The target is a bacterial DUF58 domain-containing protein, possibly just one domain of it.

Target sequence: MNSNPPLNAAFELASDWPQLLAEAQQLAQSFSLGGHGRRRAGPGDVFWQFRPAQAGDALRAIDWRRSARADEQFVRENEWQAAQAVQFWIDNSAAMQFSSQGESKQHRAAMIALALAILLNQAGERIGTSDGGLPPQTGRAQISALAQALARQASHDFGAPQIEGLTANSLAVFASDFFGDLAALRDMVTRAAGQHVKGVLLMVLDPQELHFPFQGRTLFESMAGSLRHESQKADDLRQPYFEALKERKAQVANLAQSLGWQFFMHSTDQPATGALLDLYHALEYRR

The site combines an exposed strand edge, loops rich in phenylalanine and a neighbouring helical surface. A 63-residue minibinder meets it mainly through its second strand and its helix.

Starting binder: MKTFVFKTKFENEHGLKLEVELTAPVPDDADDEAREKWMLAGLNAALLLKAFFFELADKARKQ

Here is the predicted structure of the unmutated complex.
């Protein structure tokens, strides 16, 4: 039965990029109307950098408002566009297709990421994918291209971001349940940080994964060359499972912290606006 | 009600084997879509348990 994905209905919904885009546009609009999206004024706004005034600076260049606060004269540097690149990786592995309540982890992560991209695009930022499939660019057409890229189901690479397309000194948003190979994740995020990329790890979970719906047992066996066989049974897996989840969350959070990145967790039964707010603020601090 | 059973085995590079068996009650009329959801839930839980137990065993080996 390898011709159909395990989550046929949910997988098909996650691959429907026009619906994904419409949902992300609604989320971004709701976010802005709620007063959360007070990013720099729309297209054409200019990012200003300030430095202490030096001999030879024109008096008209001095920013008197900032100078008054700092007990030192400051000049506004020349106007220039700060076209920051923000690049996305959204895990689309089979595990991310899981849903207990209709919306998969992958679809939720993609919707939040796309909503963030819409807000960043409105602010003039370049958006793209970290794998290089969509190079960072501004403009409305880029939003549609990103929606198509994030809705695509064809990734066979699981458990680690693909970073071949990262731009040095850029911002990254990586979203996954992060249940895969932690060593692979660590390697990729560390390599991104070595390119002076700052970022956010967004852990997206289903509420059923938070409340463990199983009973069960485990058996431990040594594959020694002898017939020695040591079995340990755990008839209540709830405590080990929650400890495993807590440990994995801590491992991912500590990885982010160790590199100056940020970590957030989002459950798909909670409103997406909270996760969007976390991401938006995290990227604001990284400028 | 019938019983959903998810069972899998893992082996690490040191020859330690972990067998995980997870069960849950499901409605008798569960369709293929419901079974696929439970299969993925079981896989995700098993992967977390695998990571936890193999890391615990690795820490014990290095002491």
């Amino acid at each position: 039965m390898n011709s159909n994905p395990p989550l046929n209905a949910a997988f098909e919904l996650a691959s429907d990029w026009p619906q994904l885009l419409a949902e992300a546009q609604q989320l971004a609009q709701s976010f802005s109307l709620g007063g959360h999206g007070r990013r720099r004024a729309g297209p054409g706004d200019v990012f200003w950098q300030f430095r202490p005034a030096q001999a030879g600076d024109a008096l008209r260049a001095i920013d008197w408002r900032r100078s008054a606060r700092a007990d030192e004269q400051f000049v506004r540097e020349n106007e220039w566009q700060a076209a920051q690149a923000v690049q996305f990786w959204i895990d689309n592995s089979a595990a991310m297709q899981f849903s207990s309540q209709g919306e998969s982890k992958q679809h939720r992560a993609a919707m939040i990421a796309l909503a963030l991209a819409i807000l960043l695009n409105q602010a003039g930022e370049r958006i793209g994918t970290s794998d290089g499939g969509l190079p960072p660019q501004t403009g409305r057409a880029q939003i549609s291209a990103l929606a198509q890229a994030l809705a695509r189901q064809a990734s066979h690479d699981f458990g680690a971001p693909q970073i071949e397309g990262l731009t040095a000194n850029s911002l990254a948003v990586f979203a996954s349940d992060f249940f895969g190979d932690l060593a692979a994740l660590r390697d990729m995020v560390t390599r991104a940080a070595g390119q002076h990329v700052k970022g956010v790890l967004l852990m997206v979970l289903d509420p059923q994964e938070l409340h463990f719906p199983f009973q069960g047992r485990t058996l431990f066996e040594s594959m020694a060359g002898s017939l020695r066989h040591e079995s340990q049974k755990a008839d209540d897996l709830r405590q080990p499972y929650f400890e495993a989840l807590k440990e994995r969350k801590a491992q991912v959070a500590n990885l982010a912290q160790s590199l100056g990145w940020q970590f957030f967790m989002h459950s798909t039964d909670q409103p997406a606006t909270g996760a969007l707010l976390d991401l938006y603020h995290a990227l604001e601090y990284r400028r | 009600m019938k019983t959903f059973v998810f069972k899998t085995k893992f082996e690490n590079e040191h020859g330690l084997k972990l067998e995980v068996e997870l069960t849950a009650p499901v409605p008798d009329d569960a369709d293929d879509e419901a079974r696929e959801k439970w299969m993925l839930a079981g896989l995700n839980a098993a992967l977390l348990l695998k990571a936890f137990f193999f890391e615990l065993a690795d820490k014990a080996r290095k002491q």

The binder's second strand pairs, backbone to backbone, with target Q215 to E221. Its helix runs from target F98 and F214, past F179 and Y241, toward Q251. All structures and changes in binding here are computed, and none has been checked by experiment. Each mutant is built on the best design so far, the incumbent, and compared with it. Substitutions always refer to the binder.

Problem 1. Is the E11R mutant worse at binding than the starting design?

Solution. No, it is predicted to be equivalent. Position 11, on the first strand, makes no steady target contact as either glutamate or arginine, which probably explains why reversing its charge matters so little. The starting design remains the incumbent.

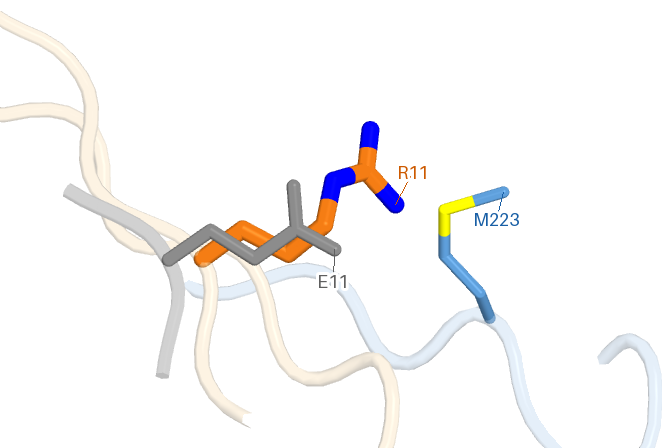
E11R near target M223, with the old side chain gray, the new one orange and target residues blue. Here and below, any dashes link polar atoms that lie close in one sampled model; a bond that most other predictions lack is treated as absent in the text.

Problem 2. Does E36L/L48Y improve affinity?

Solution. No, predicted affinity drops, and neither helix substitution is kept. Binder E36 only grazes target L7, whereas L48 nestles among target F179, Y241, L245 and R248. A larger, hydroxyl-bearing tyrosine may fit that pocket poorly. However, the mutant cannot be placed reliably on the target, so its contacts are unknown, and neither substitution can be blamed alone.

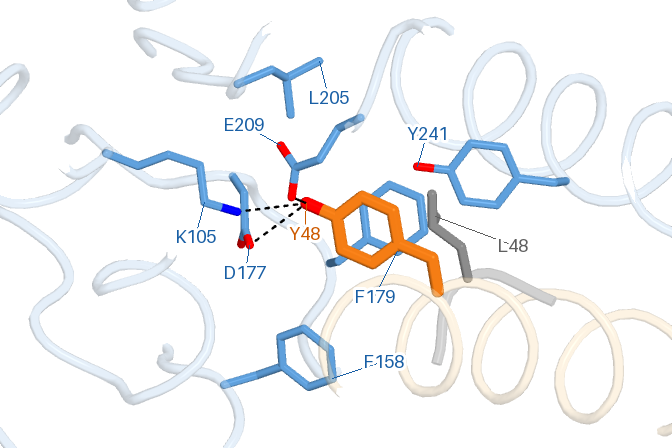
L48Y with target K105, F158, D177, F179, L205, E209 and Y241.

Problem 3. Is K59R a good idea or a bad one for binding?

Solution. Neither: modelled binding holds steady. Near the end of the binder helix, lysine just brushes target E247, while arginine forms a salt bridge with it. Competition from water may leave that pairing worth little. K59 stays.

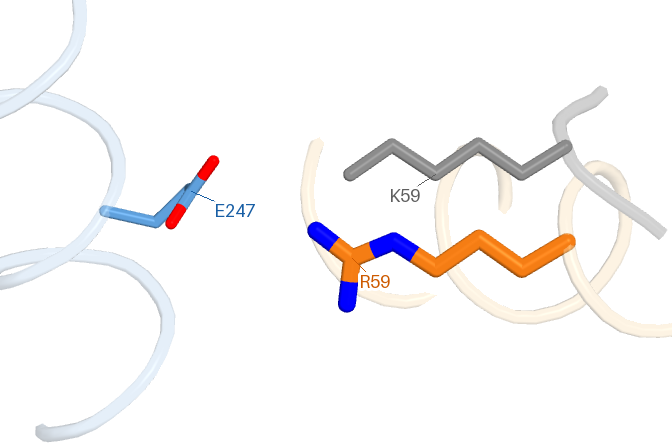
K59R beside target E247.

Problem 4. What happens to affinity when A41F is introduced?

Solution. Predicted affinity rises sharply. Alanine at this helix position touches target F98 and F214. Phenylalanine keeps both and also reaches Q208, E209 and P213, suggesting that the ring fills space a methyl group leaves empty. Nearby binder residues 37, 38 and 40 gain packing too, although a hydrogen bond from N44 to target E209 is among the contacts lost. The A41F mutant becomes the incumbent.

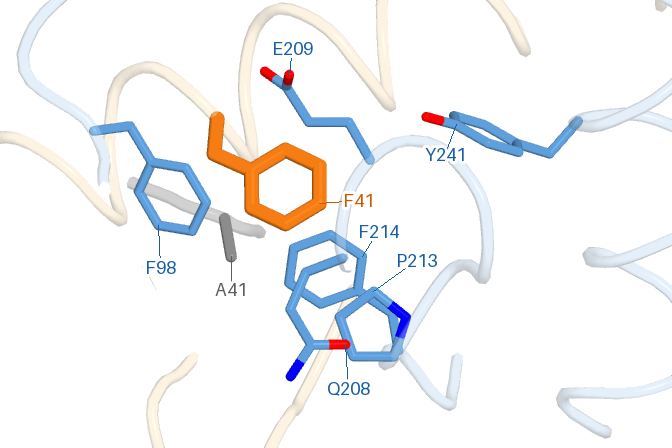
A41F among target F98, Q208, E209, P213, F214 and Y241.

Problem 5. How does binding shift, if at all, with L16D?

Solution. Computed binding does not shift appreciably. On the second strand, leucine rests against target F220, while aspartate instead touches target S222 and hydrogen-bonds to it. Exchanging a nonpolar contact for a polar one, with some losses elsewhere, appears to be an even trade. The incumbent stands.

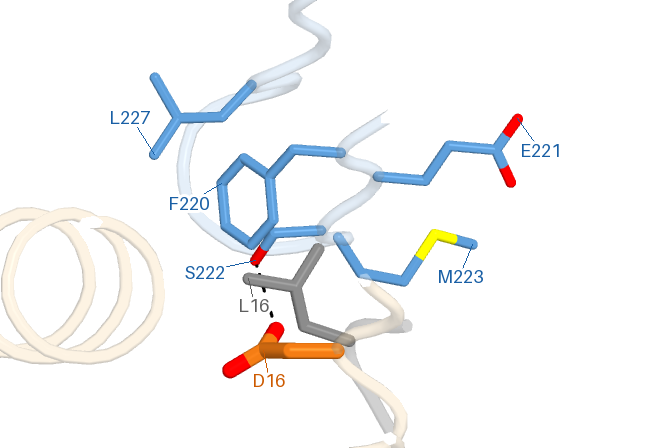
L16D with target F220, E221, S222, M223 and L227.

Problem 6. Does V20A/E36P strengthen the binder's hold?

Solution. No, predicted binding becomes much weaker. V20, in the pairing strand, lies against target T218, but alanine scarcely reaches T218 or R217. Binder position 36 has no steady target contact before or after. Alanine favors strands less than valine does, and proline can disturb a helix, so either could undermine the binder's shape. Their effects cannot be separated, and both are discarded.

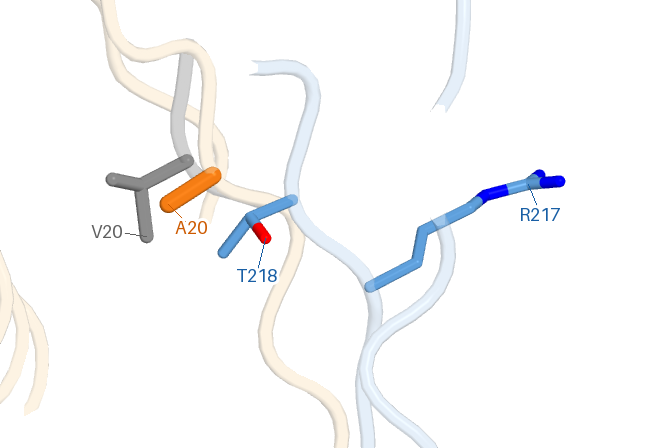
V20A beside target R217 and T218.

Problem 7. Is L18D/F53M worse at binding than the incumbent?

Solution. Yes, it is predicted to be far worse. Strand residue L18 contacts target T218 and F220, and helix residue F53 covers those two plus L237 and P240. Each replacement retains only F220. The pair probably thins a shared hydrophobic cluster while pushing a charge into it, though each substitution's share is unknown. Neither is kept.

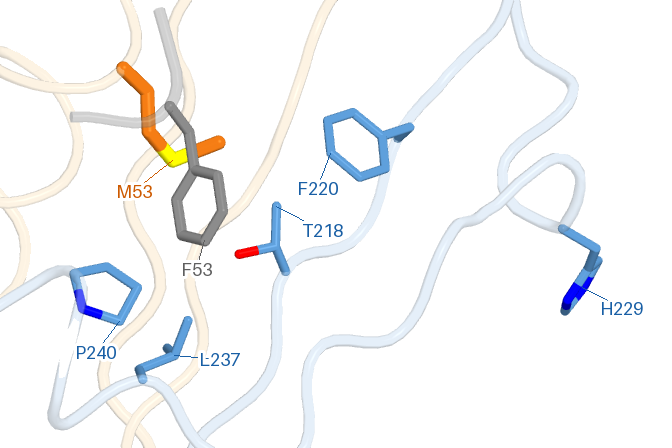
F53M with target T218, F220, H229, L237 and P240.

Problem 8. Does affinity improve with F52H?

Solution. No, computed affinity drops, so F52 stays. Phenylalanine on the binder helix leans on target P240 and E243. Histidine keeps both and adds A244, so the contacts alone do not explain the loss. Its smaller, more polar ring may be less favorable to bury.

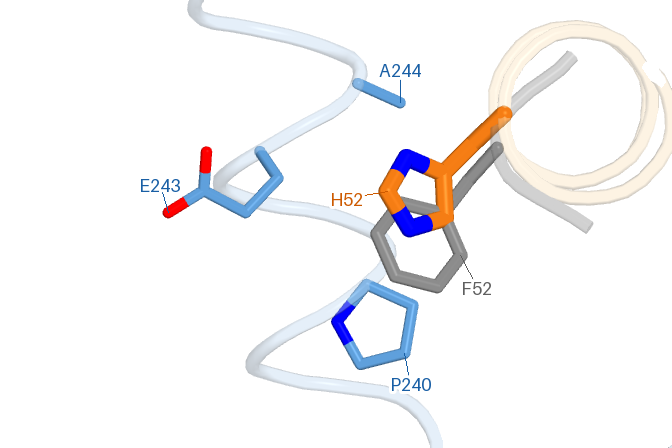
F52H with target P240, E243 and A244.

Problem 9. L16D/L47N: good idea or bad idea for binding?

Solution. A good idea, as predicted affinity rises. D16 again exchanges target F220 for a hydrogen bond to S222. Helix position 47 has no steady target contact in either form here, while binder K37 and A60 gain packing against target A94 and A224, respectively. Since L16D alone is neutral, L47N seems responsible, by itself or together with D16, though its contacts do not show why. Both are carried forward.

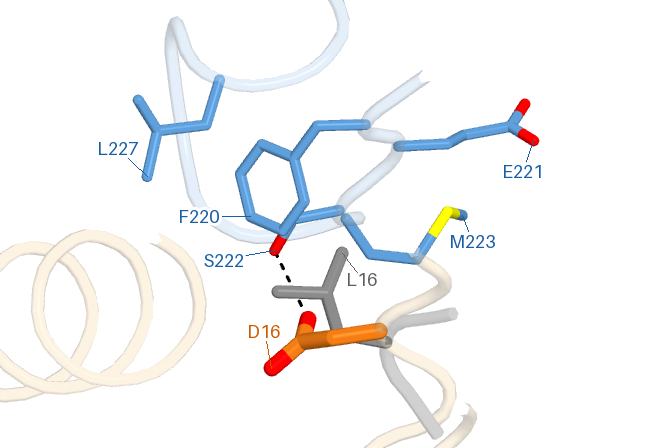
L16D amid target F220, E221, S222, M223 and L227.

Problem 10. What does L43K do to affinity?

Solution. Modelled affinity holds steady. Lysine preserves this helix position's contact with target F158 and adds a salt bridge to D157. Its long hydrocarbon stem may stand in for leucine, while the bridge may only repay the cost of drawing the charges out of water. L43 stays.

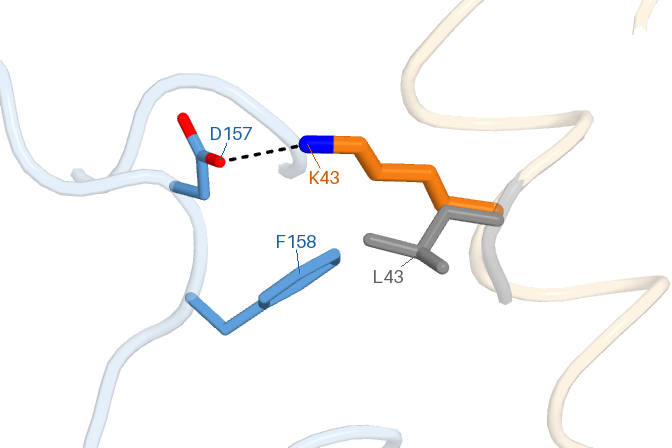
L43K beside target D157 and F158.

Problem 11. Which way, if any, does binding shift with W38F?

Solution. It shifts upward in the prediction. Tryptophan, early in the helix, touches target F98, P213 and F214, whereas phenylalanine touches only F214. The smaller ring may let the binder's strand settle better: D16 and L22 gain contacts with target F220 and F212, and E19 gains a backbone hydrogen bond to target T218. W38F joins the incumbent.

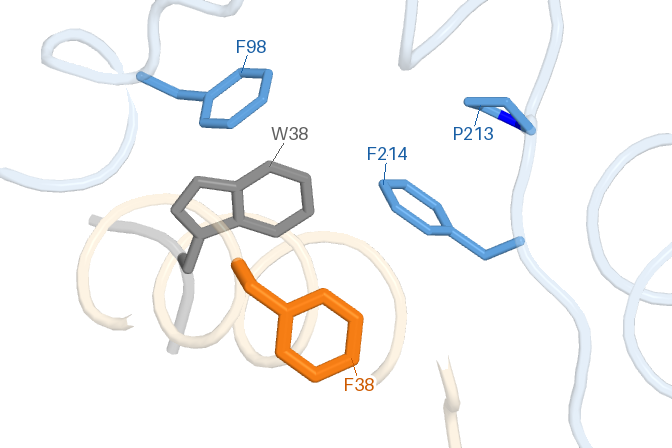
W38F with target F98, P213 and F214.

Problem 12. Does F52Y tighten the binder's grip?

Solution. No, expected binding stays roughly where it is. Both rings lie against target E243, A244 and E247, and the hydroxyl adds no new contact. Taken with the histidine result, this suggests that a six-membered aromatic ring suits the position. F52 is retained.

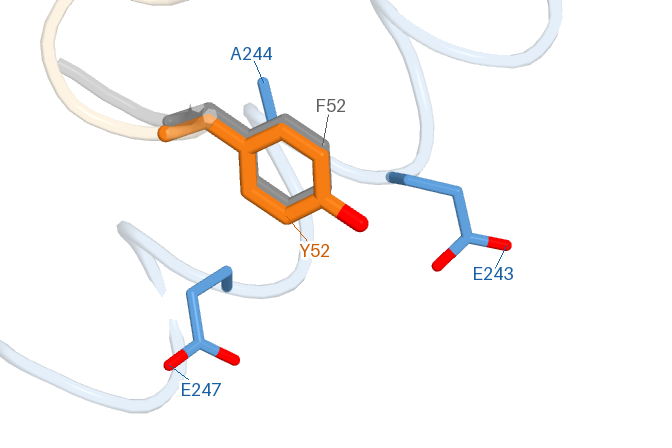
F52Y with target E243, A244 and E247.

Problem 13. Does L40H/F54W bind worse than the incumbent?

Solution. Yes, predicted binding is far worse, and both helix substitutions are dropped. L40 sits against target Q97 and F98, while histidine moves to target A94 and hydrogen-bonds to its backbone. Binder position 54 touches target F220 with either ring. Elsewhere, the hydrogen bond from E19 to target T218 disappears, as does one that N47 makes in the incumbent to the backbone of target F179. Lost nonpolar packing, crowding by tryptophan or both could be responsible.

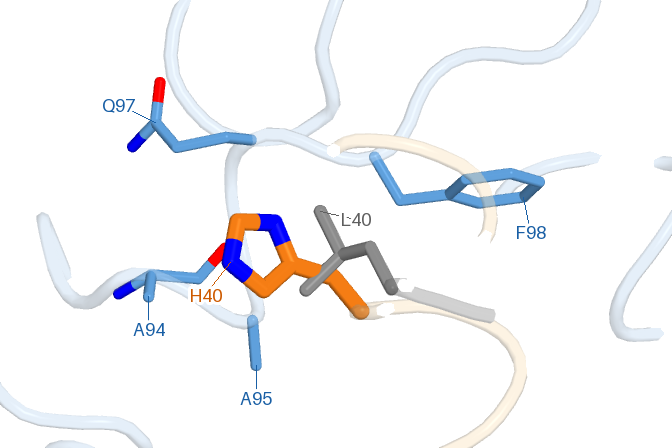
L40H with target A94, A95, Q97 and F98.

Problem 14. Is affinity improved by T23I/N47Q?

Solution. No, computed affinity is steady. Strand position 23 bonds to target Q215 through its backbone, which isoleucine does equally well. On the helix, glutamine reproduces asparagine's contact with target F158 and its hydrogen bond to the F179 backbone. These preserved interactions probably account for the tie, and the incumbent stands.

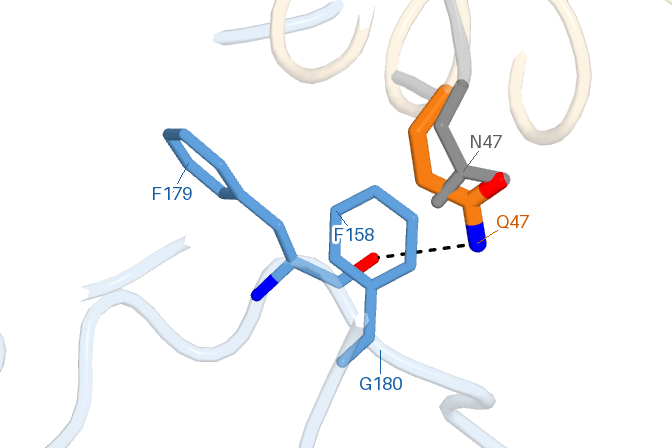
N47Q with target F158, F179 and G180.

The best design overall is L16D/W38F/A41F/L47N. It is predicted to bind far better than the start, and its interface is modelled with confidence.

Final binder: MKTFVFKTKFENEHGDKLEVELTAPVPDDADDEAREKFMLFGLNAANLLKAFFFELADKARKQ

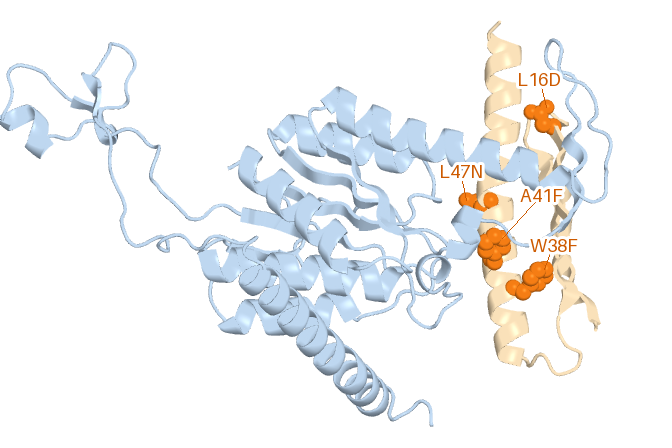
The final complex, with the target pale blue, the binder pale orange and side chains that differ from the start as orange spheres.

The predictions favor a binder that pairs with the target's strand through the backbone at positions 17, 19, 21 and 23 and lays a largely hydrophobic helix face alongside. The clearest preference is phenylalanine at 41, against target F98 and F214. Phenylalanine also outperforms tryptophan at 38, and either phenylalanine or tyrosine serves at 52. An amide side chain at 47, near target F158 and F179, is favored in combination with aspartate at 16.

On the evidence of paired substitutions only, the predictions also favor keeping binder L18, V20, L40, L48, F53 and F54. They caution against smaller or more polar residues in these patches, extra bulk at 48 or 54, and proline in the helix. Histidine at 52 is disfavored on its own, and new salt bridges from 43 or 59 bring no predicted gain.